# Side-Chain Changes in a Nanobody Directed at a Ribbon-Helix-Helix Protein

The target, a bacterial ribbon-helix-helix domain-containing protein: MALGGGGGDLAGSRLRKHSITIAGHRTSLSLEDAFWHRLQAIAAGRGQSVGALIEAIDSARAERGEPAGNLSSAVRVFVLEQSVPGP

The starting binder, a nanobody: EVQLAESGGGLVEPGGSLRLSCAASGRTSSILAMGWGRQAPGKQRELVATIFSDGSTYYVDSVKGRFTISRDNAKNTVYLQMNSLKPEDTAVYYCNAVSEGGGSPLEDSWGQGTQVTVSS

This is the structural model for those sequences.
Amino acid sequence: MALGGGGGDLAGSRLRKHSITIAGHRTSLSLEDAFWHRLQAIAAGRGQSVGALIEAIDSARAERGEPAGNLSSAVRVFVLEQSVPGP
Amino acid sequence: EVQLAESGGGLVEPGGSLRLSCAASGRTSSILAMGWGRQAPGKQRELVATIFSDGSTYYVDSVKGRFTISRDNAKNTVYLQMNSLKPEDTAVYYCNAVSEGGGSPLEDSWGQGTQVTVSS
């Protein structure tokens, strides 16, 4: 399936399942390859595994009382927030 | 490479509404997300709203229930409907696109910005 789908749109996706271990449990996370690769780069820059970074993202969401079942969306937002020009 | 053109900013009274538009051109087939950031005087730019390729959306807490992001795929255009505007919404609003580049790195594009002023 082509990225973006028909008409230059955002329908359809190149989502891929990524198996990860969080808090000792295997789980899967569906992300576009580009988001996954950026997450890996951020984790490497912090000296963390991707799993540890995802666990930190999930824990921060839980502390804010956000719904637990939408981890892929939280990861996407985290990656985008790292792209915003900083101070 | 993706080029972004914003429009729709202006001066409005508190409680009013504005609709921002952002048209994307260039390599639009690689866009994974589009949205808006804003930068108020003396503050850092913050994400405001984003629409992802799967249709899911994100809003910063301060605008939830008041702003709506939407997309017209045929025109490669996103809109930000801003209702119940408050003085604290005053900022330059920047369109943003996040694309997959060659070899799968994310690439960020930002527009030139459009001023929104909410003043009584």

The site centers on two helical stretches of the target, around Phe35 and from Arg76 to Ser83, and continues into the C-terminal loop. The binder covers it with its three CDR loops and part of its framework. Numbering is sequential along each chain and follows no antibody scheme. All structures and binding effects here come from computation, not measurement.

## 1. F52Q/Y58G/D108E

For F52Q/Y58G/D108E, the predicted result is a large loss of binding relative to the starting design, which remains the running best. Originally, binder Phe52 rests on target Phe35, Arg76 and Leu80, binder Tyr58 on target Val77, and binder Asp108 hydrogen-bonds to target Ser83. The candidate has no reliable pose, plausibly because two rings are stripped from a largely nonpolar patch.

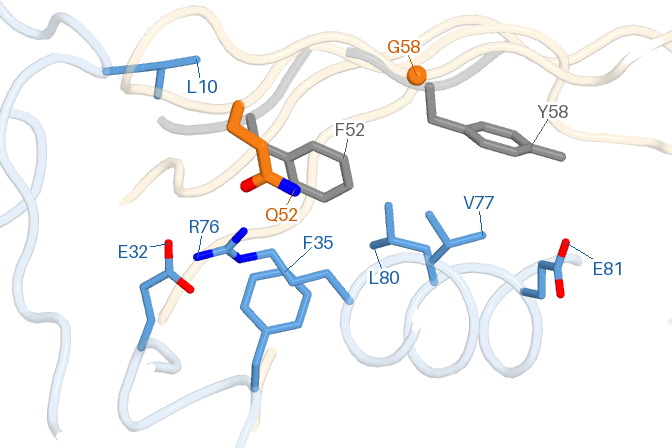
F52Q/Y58G overlaid on the earlier pose near target Phe35, Arg76, Val77 and Leu80, with old side chains gray, new ones orange and target residues blue. These views use one predicted model apiece and draw its polar contacts as dashes; the text goes by what most predictions agree on, which may be fewer bonds.

## 2. A33S/E100Y/S104Y

Predicted binding after A33S/E100Y/S104Y is far worse than that of the running best. Beforehand, binder Ala33 has no steady contact, Glu100 lies against target Ala34, and Ser104 grazes target Ala34 and His37. No convincing pose emerges. Two added rings may crowd CDR3, although the changes cannot be separated.

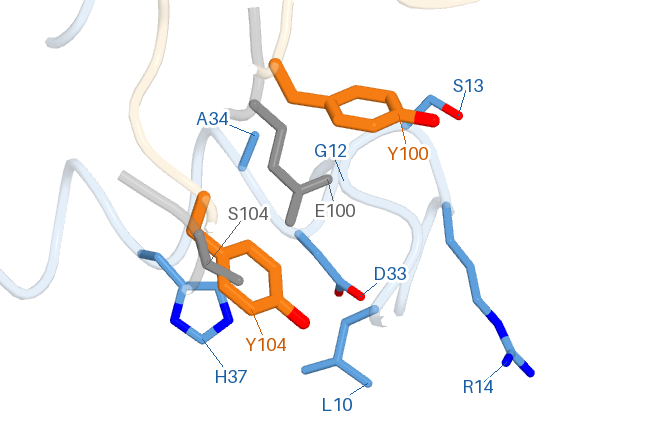
E100Y/S104Y near target Asp33, Ala34 and His37.

## 3. D108I

D108I renders the binder stickier toward the target in the model, and this candidate becomes the running best. CDR3 position 108 trades its hydrogen bond to target Ser83 for packing against the same residue. Partly burying a carboxylate costs hydration, which one hydrogen bond may not repay, whereas isoleucine avoids that cost.

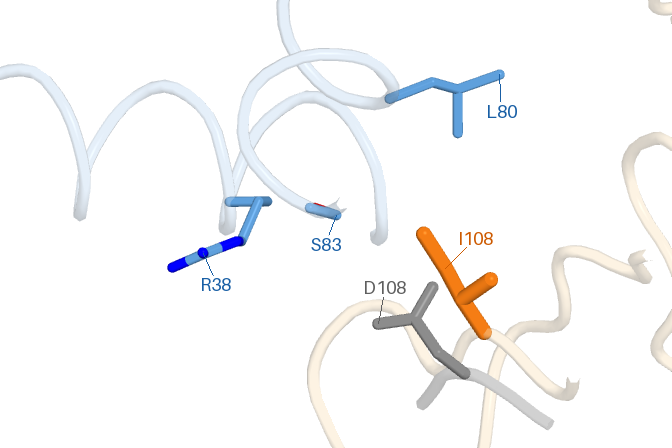
D108I with target Arg38, Leu80 and Ser83.

## 4. S53A

S53A, in CDR2, has a neutral influence on predicted binding and is not kept. In the running best, binder Ser53 only brushes target Glu32, and alanine makes no steady contact. Binder Asn73 newly meets target Leu3, without evident benefit. The serine hydroxyl appears dispensable.

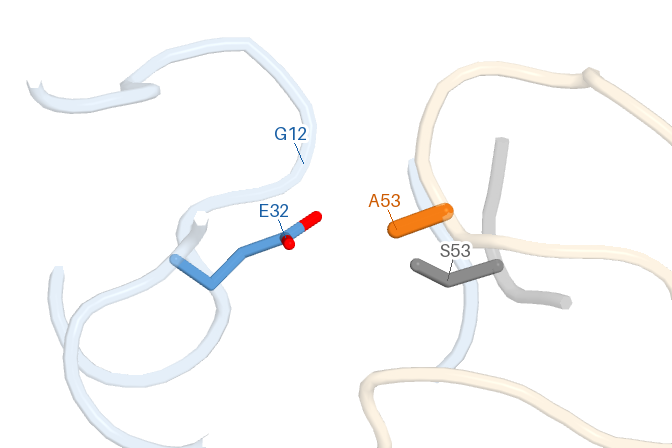
S53A near target Gly12 and Glu32.

## 5. I31N/L106T/I108L

Relative to the running best, I31N/L106T/I108L seems to strongly disfavor complex formation in the model, leaving no dependable pose. Binder Ile31 has no steady contact to lose, but Leu106 sits against target Ala34, Phe35 and Arg38, and Ile108 against target Ser83. Short, polar threonine may fill the leucine's place poorly, though the other changes could contribute.

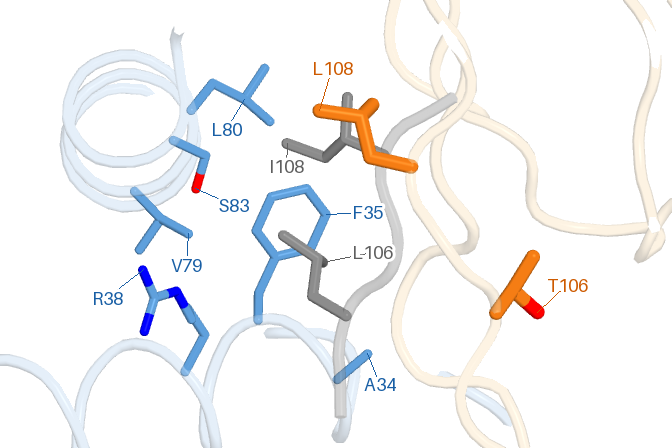
L106T/I108L overlaid on the earlier pose beside target Phe35, Arg38 and Ser83.

## 6. Y58I/L106I/I108V

Following Y58I/L106I/I108V, the binder is expected to bind less tightly than the running best. Binder Ile58 keeps target Val77 and adds Ser73, and binder Val108 retains target Ser83. However, binder Ile106 holds target Ala34 and Arg38 but loses Phe35. The pose also shifts, bringing binder Asp54 near the like-charged target Glu32. Either the lost packing or this repulsion could explain the decline.

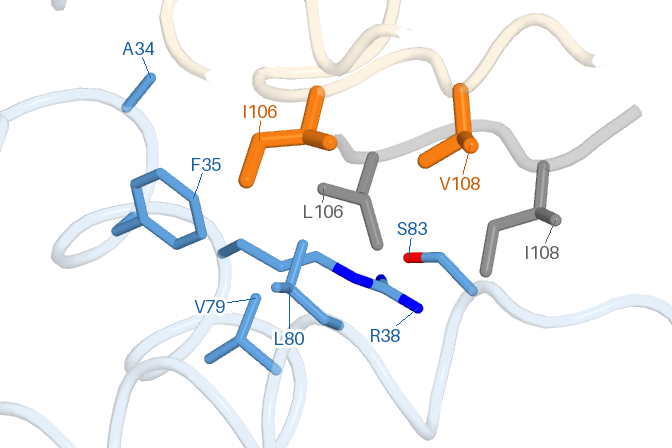
L106I/I108V with target Ala34, Phe35, Arg38 and Ser83.

## 7. L106M

For L106M, the computed result is parity with the running best, so leucine stays. Methionine keeps target Phe35 and Arg38 while exchanging Ala34 for Val79, and small contacts come and go elsewhere. A flexible hydrophobic chain that still reaches target Phe35 apparently serves about as well.

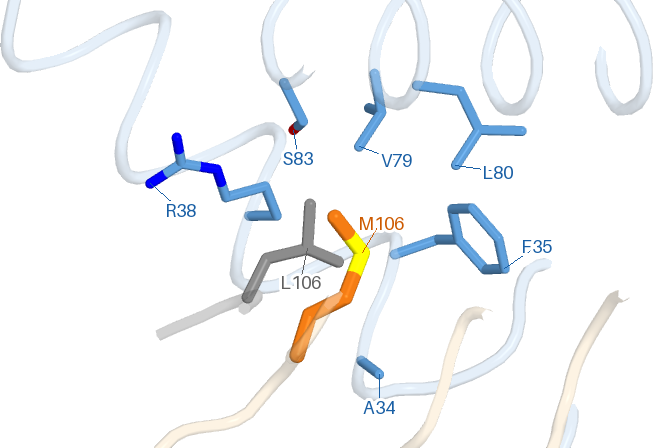
L106M among target Ala34, Phe35, Arg38 and Val79.

## 8. S53D/P105A/L106N

Modelled binding after S53D/P105A/L106N is much worse than that of the running best, and the binder cannot be placed with confidence. Binder Ser53 and Pro105 make only glancing contacts, with target Glu32 and Ala34 respectively. Aspartate could repel Glu32, losing proline could loosen CDR3, and asparagine puts a polar amide where leucine meets target Phe35. Their shares remain unresolved.

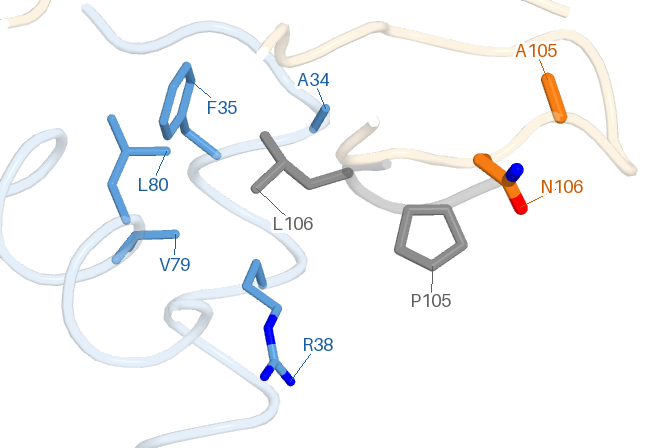
P105A/L106N overlaid on the earlier pose near target Ala34, Phe35 and Arg38.

## 9. S56D

S56D is predicted to make the binder stickier toward the target, and it joins D108I in the running best. In CDR2, Ser56 merely skims target Ser73. Aspartate hydrogen-bonds to target Asn70 and Ser73 and forms a salt bridge with Arg76. Hydrogen-bond donors beside a positive charge suit a carboxylate, which probably explains the gain.

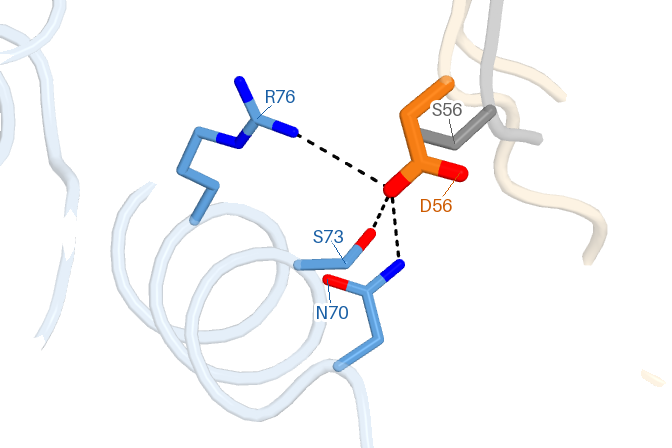
S56D with target Asn70, Ser73 and Arg76.

## 10. E100V

E100V, within CDR3, has a neutral influence on computed binding and is not adopted here. Glutamate contacts target Ala34 but lies near the like-charged Asp33; valine instead settles on target Gly12 and Ser13. As the pose shifts, binder Ser29 and Leu32 lose contact with target Arg14, perhaps offsetting the relief of repulsion.

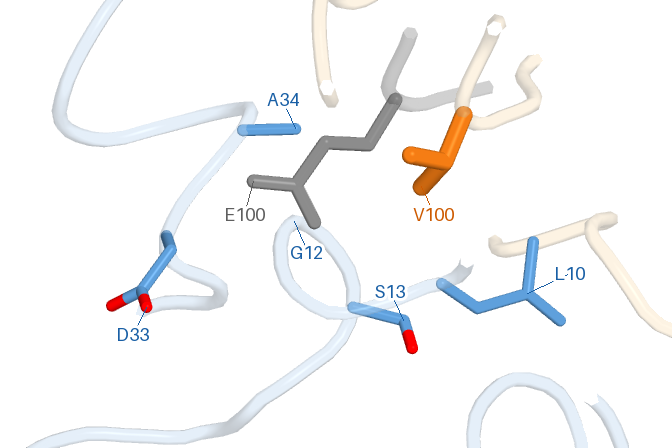
E100V near target Gly12, Ser13, Asp33 and Ala34.

## 11. S30N

Relative to the running best, S30N seems to leave predicted complex formation unaffected, and it is set aside. Either side chain at this CDR1 position only grazes target Arg14, so the exchange presumably has little to act on.

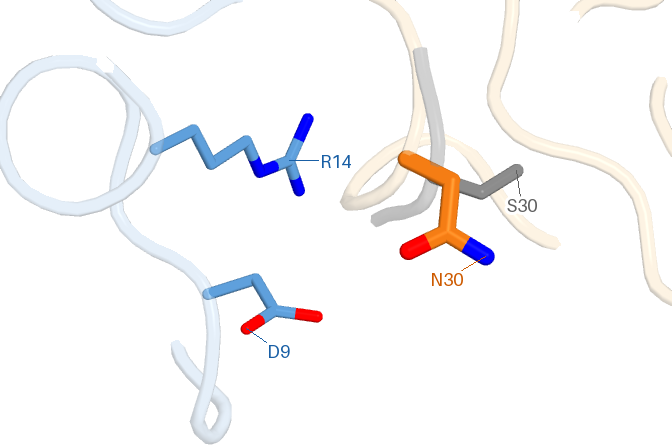
S30N near target Asp9 and Arg14.

## 12. D54G/E100V/S104G

Following D54G/E100V/S104G, the binder is expected to bind more tightly, and all three changes enter the running best. Binder position 54 gives up its salt bridge with target Arg76, while Val100 again rests on target Gly12 and Ser13. Position 104 leaves target Asp33 and lightly touches Ala11, Gly12 and Ala34. In the shifted pose, binder Leu106 gains a backbone hydrogen bond to target Arg38.

Since E100V alone is neutral, the gain probably needs at least one glycine. Added backbone freedom may help the loops settle, as may shedding negative charge near target Glu32 and Asp33.

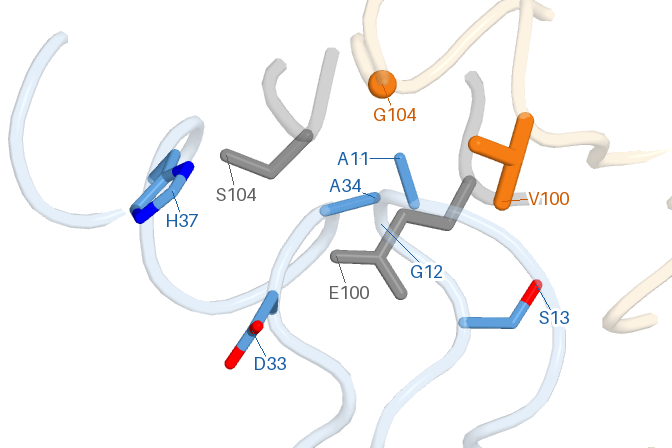
E100V/S104G beside target Ala11, Gly12, Ser13, Asp33 and Ala34.

## 13. F52H/Y58V/G104Y

For F52H/Y58V/G104Y, the prediction is a large loss relative to the running best. Binder His52 hydrogen-bonds to target Glu32 and Arg76 but abandons the phenylalanine's packing on Val77 and Leu80. Binder Val58 keeps target Val77. Binder Tyr104 lies against target Ala11, Gly12, Asp33 and His37 and hydrogen-bonds to Asp33, and the pose moves. The new polar bonds may be poor compensation for lost hydrophobic cover.

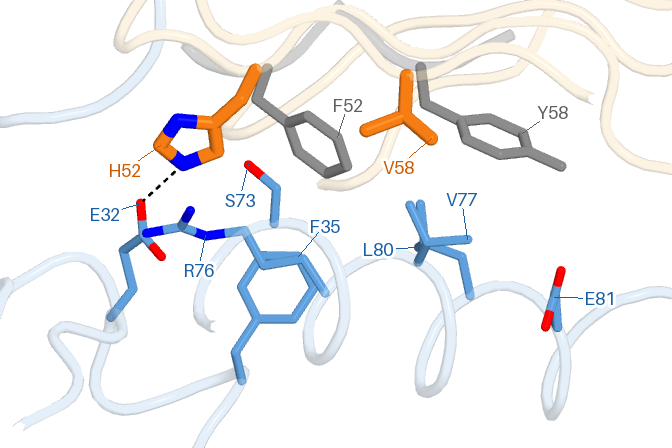
F52H/Y58V with target Glu32, Arg76, Val77 and Leu80.

## 14. L32Y

Predicted binding after L32Y is far worse than that of the running best. In CDR1, Leu32 fits against target Ser13, Glu32 and Phe35, whereas tyrosine yields no trustworthy pose. This single change suggests a space ill-suited to a large ring bearing a hydroxyl.

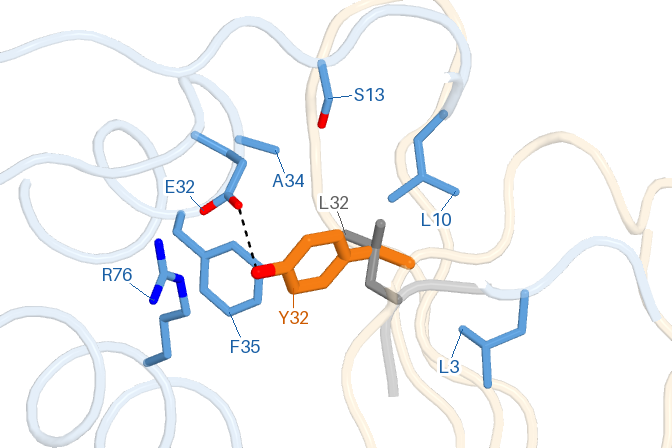
L32Y among target Ser13, Glu32 and Phe35.

## 15. S29Y/V100Y/G104F

S29Y/V100Y/G104F renders the binder less sticky in the model than the running best. Binder position 29 loses its faint touch on target Leu10. Binder Tyr100 adds target Ala11 to Gly12 and Ser13, and binder Phe104 spreads over target Ala11, Gly12, Asp33 and His37. The broader contact does not explain the loss, though bulky rings might strain CDR3.

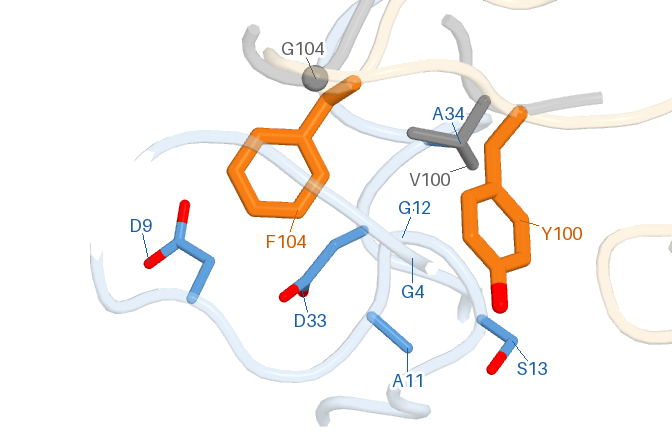
V100Y/G104F near target Ala11, Gly12, Ser13 and Asp33.

## 16. V100F

V100F, within CDR3, disfavors predicted binding relative to the running best. Phenylalanine meets the same target Gly12 and Ser13 as valine, and binder Thr50 gains contact with target Leu80, so the contacts offer no clear cause. These small loop residues may provide no pocket for a ring.

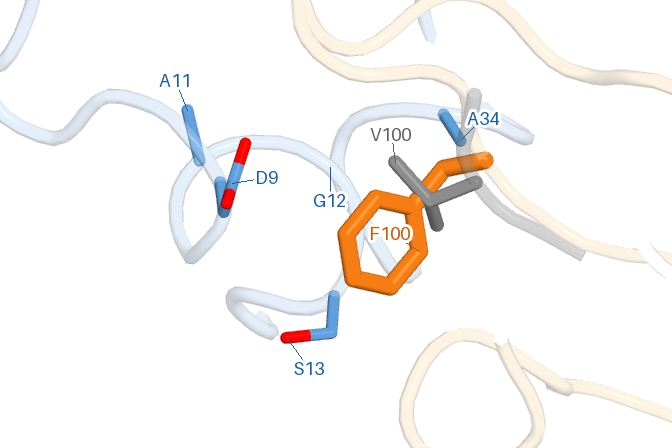
V100F beside target Gly12 and Ser13.

## 17. L32Q/V98M/G104L

Relative to the running best, L32Q/V98M/G104L seems to strongly disfavor the modelled complex, and no credible pose results. Binder Leu32 and Val98 both contact target Phe35, with Val98 also reaching target Leu80, while Gly104 skims target Ala11, Gly12 and Ala34. Added polarity at 32 or added bulk at 98 and 104 could each disturb this fit.

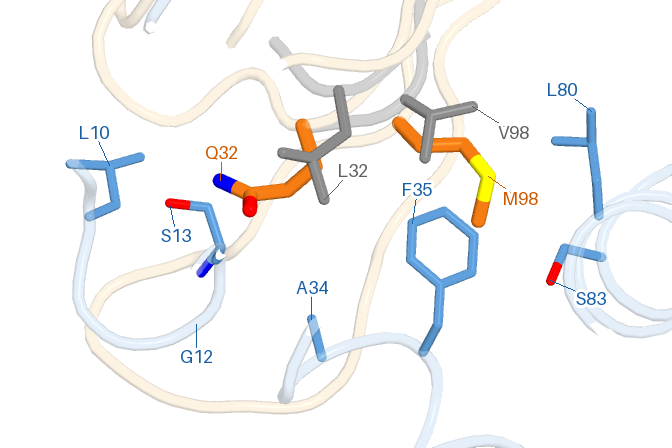
L32Q/V98M near target Ser13, Phe35 and Leu80.

## What the target asks of a binder

The best design overall is candidate 12: EVQLAESGGGLVEPGGSLRLSCAASGRTSSILAMGWGRQAPGKQRELVATIFSGGDTYYVDSVKGRFTISRDNAKNTVYLQMNSLKPEDTAVYYCNAVSVGGGGPLEISWGQGTQVTVSS

It carries D54G/S56D/E100V/S104G/D108I and is predicted to bind far better than the starting design, with moderate confidence in its interface.

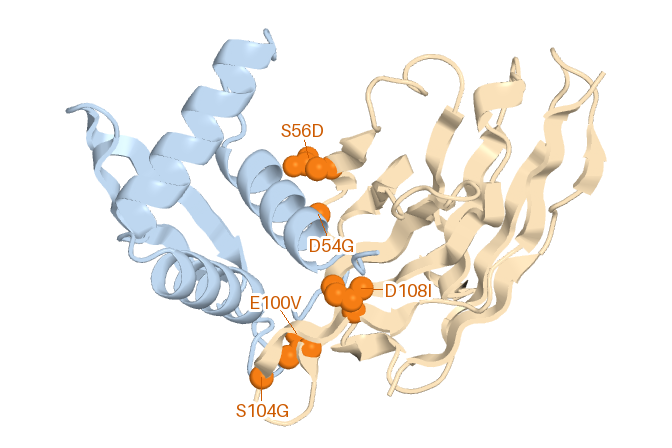
The final complex, with the target pale blue, the binder pale orange and side chains that differ from the start as orange spheres.

The predictions favor a hydrophobic center over target Phe35, Val77 and Leu80, supplied by binder Leu32, Phe52, Tyr58, Val98 and Leu106, with methionine tolerated at 106. Framework residues Gln44, Arg45, Leu47 and Trp110, never varied here, extend the interface along the target's C-terminal end.

Around this center, single changes support isoleucine over aspartate at binder position 108, against target Ser83, and aspartate at 56, which retains its hydrogen bonds to target Asn70 and Ser73 in the final model. Compact valine suits position 100, and glycines at 54 and 104 are favored, though only tested in combination.

The predictions argue against tyrosine at binder position 32 and phenylalanine at 100. Less certainly, because the evidence comes from combined changes, they discourage polar replacements at 32, 52 and 106 and bulky side chains at 104.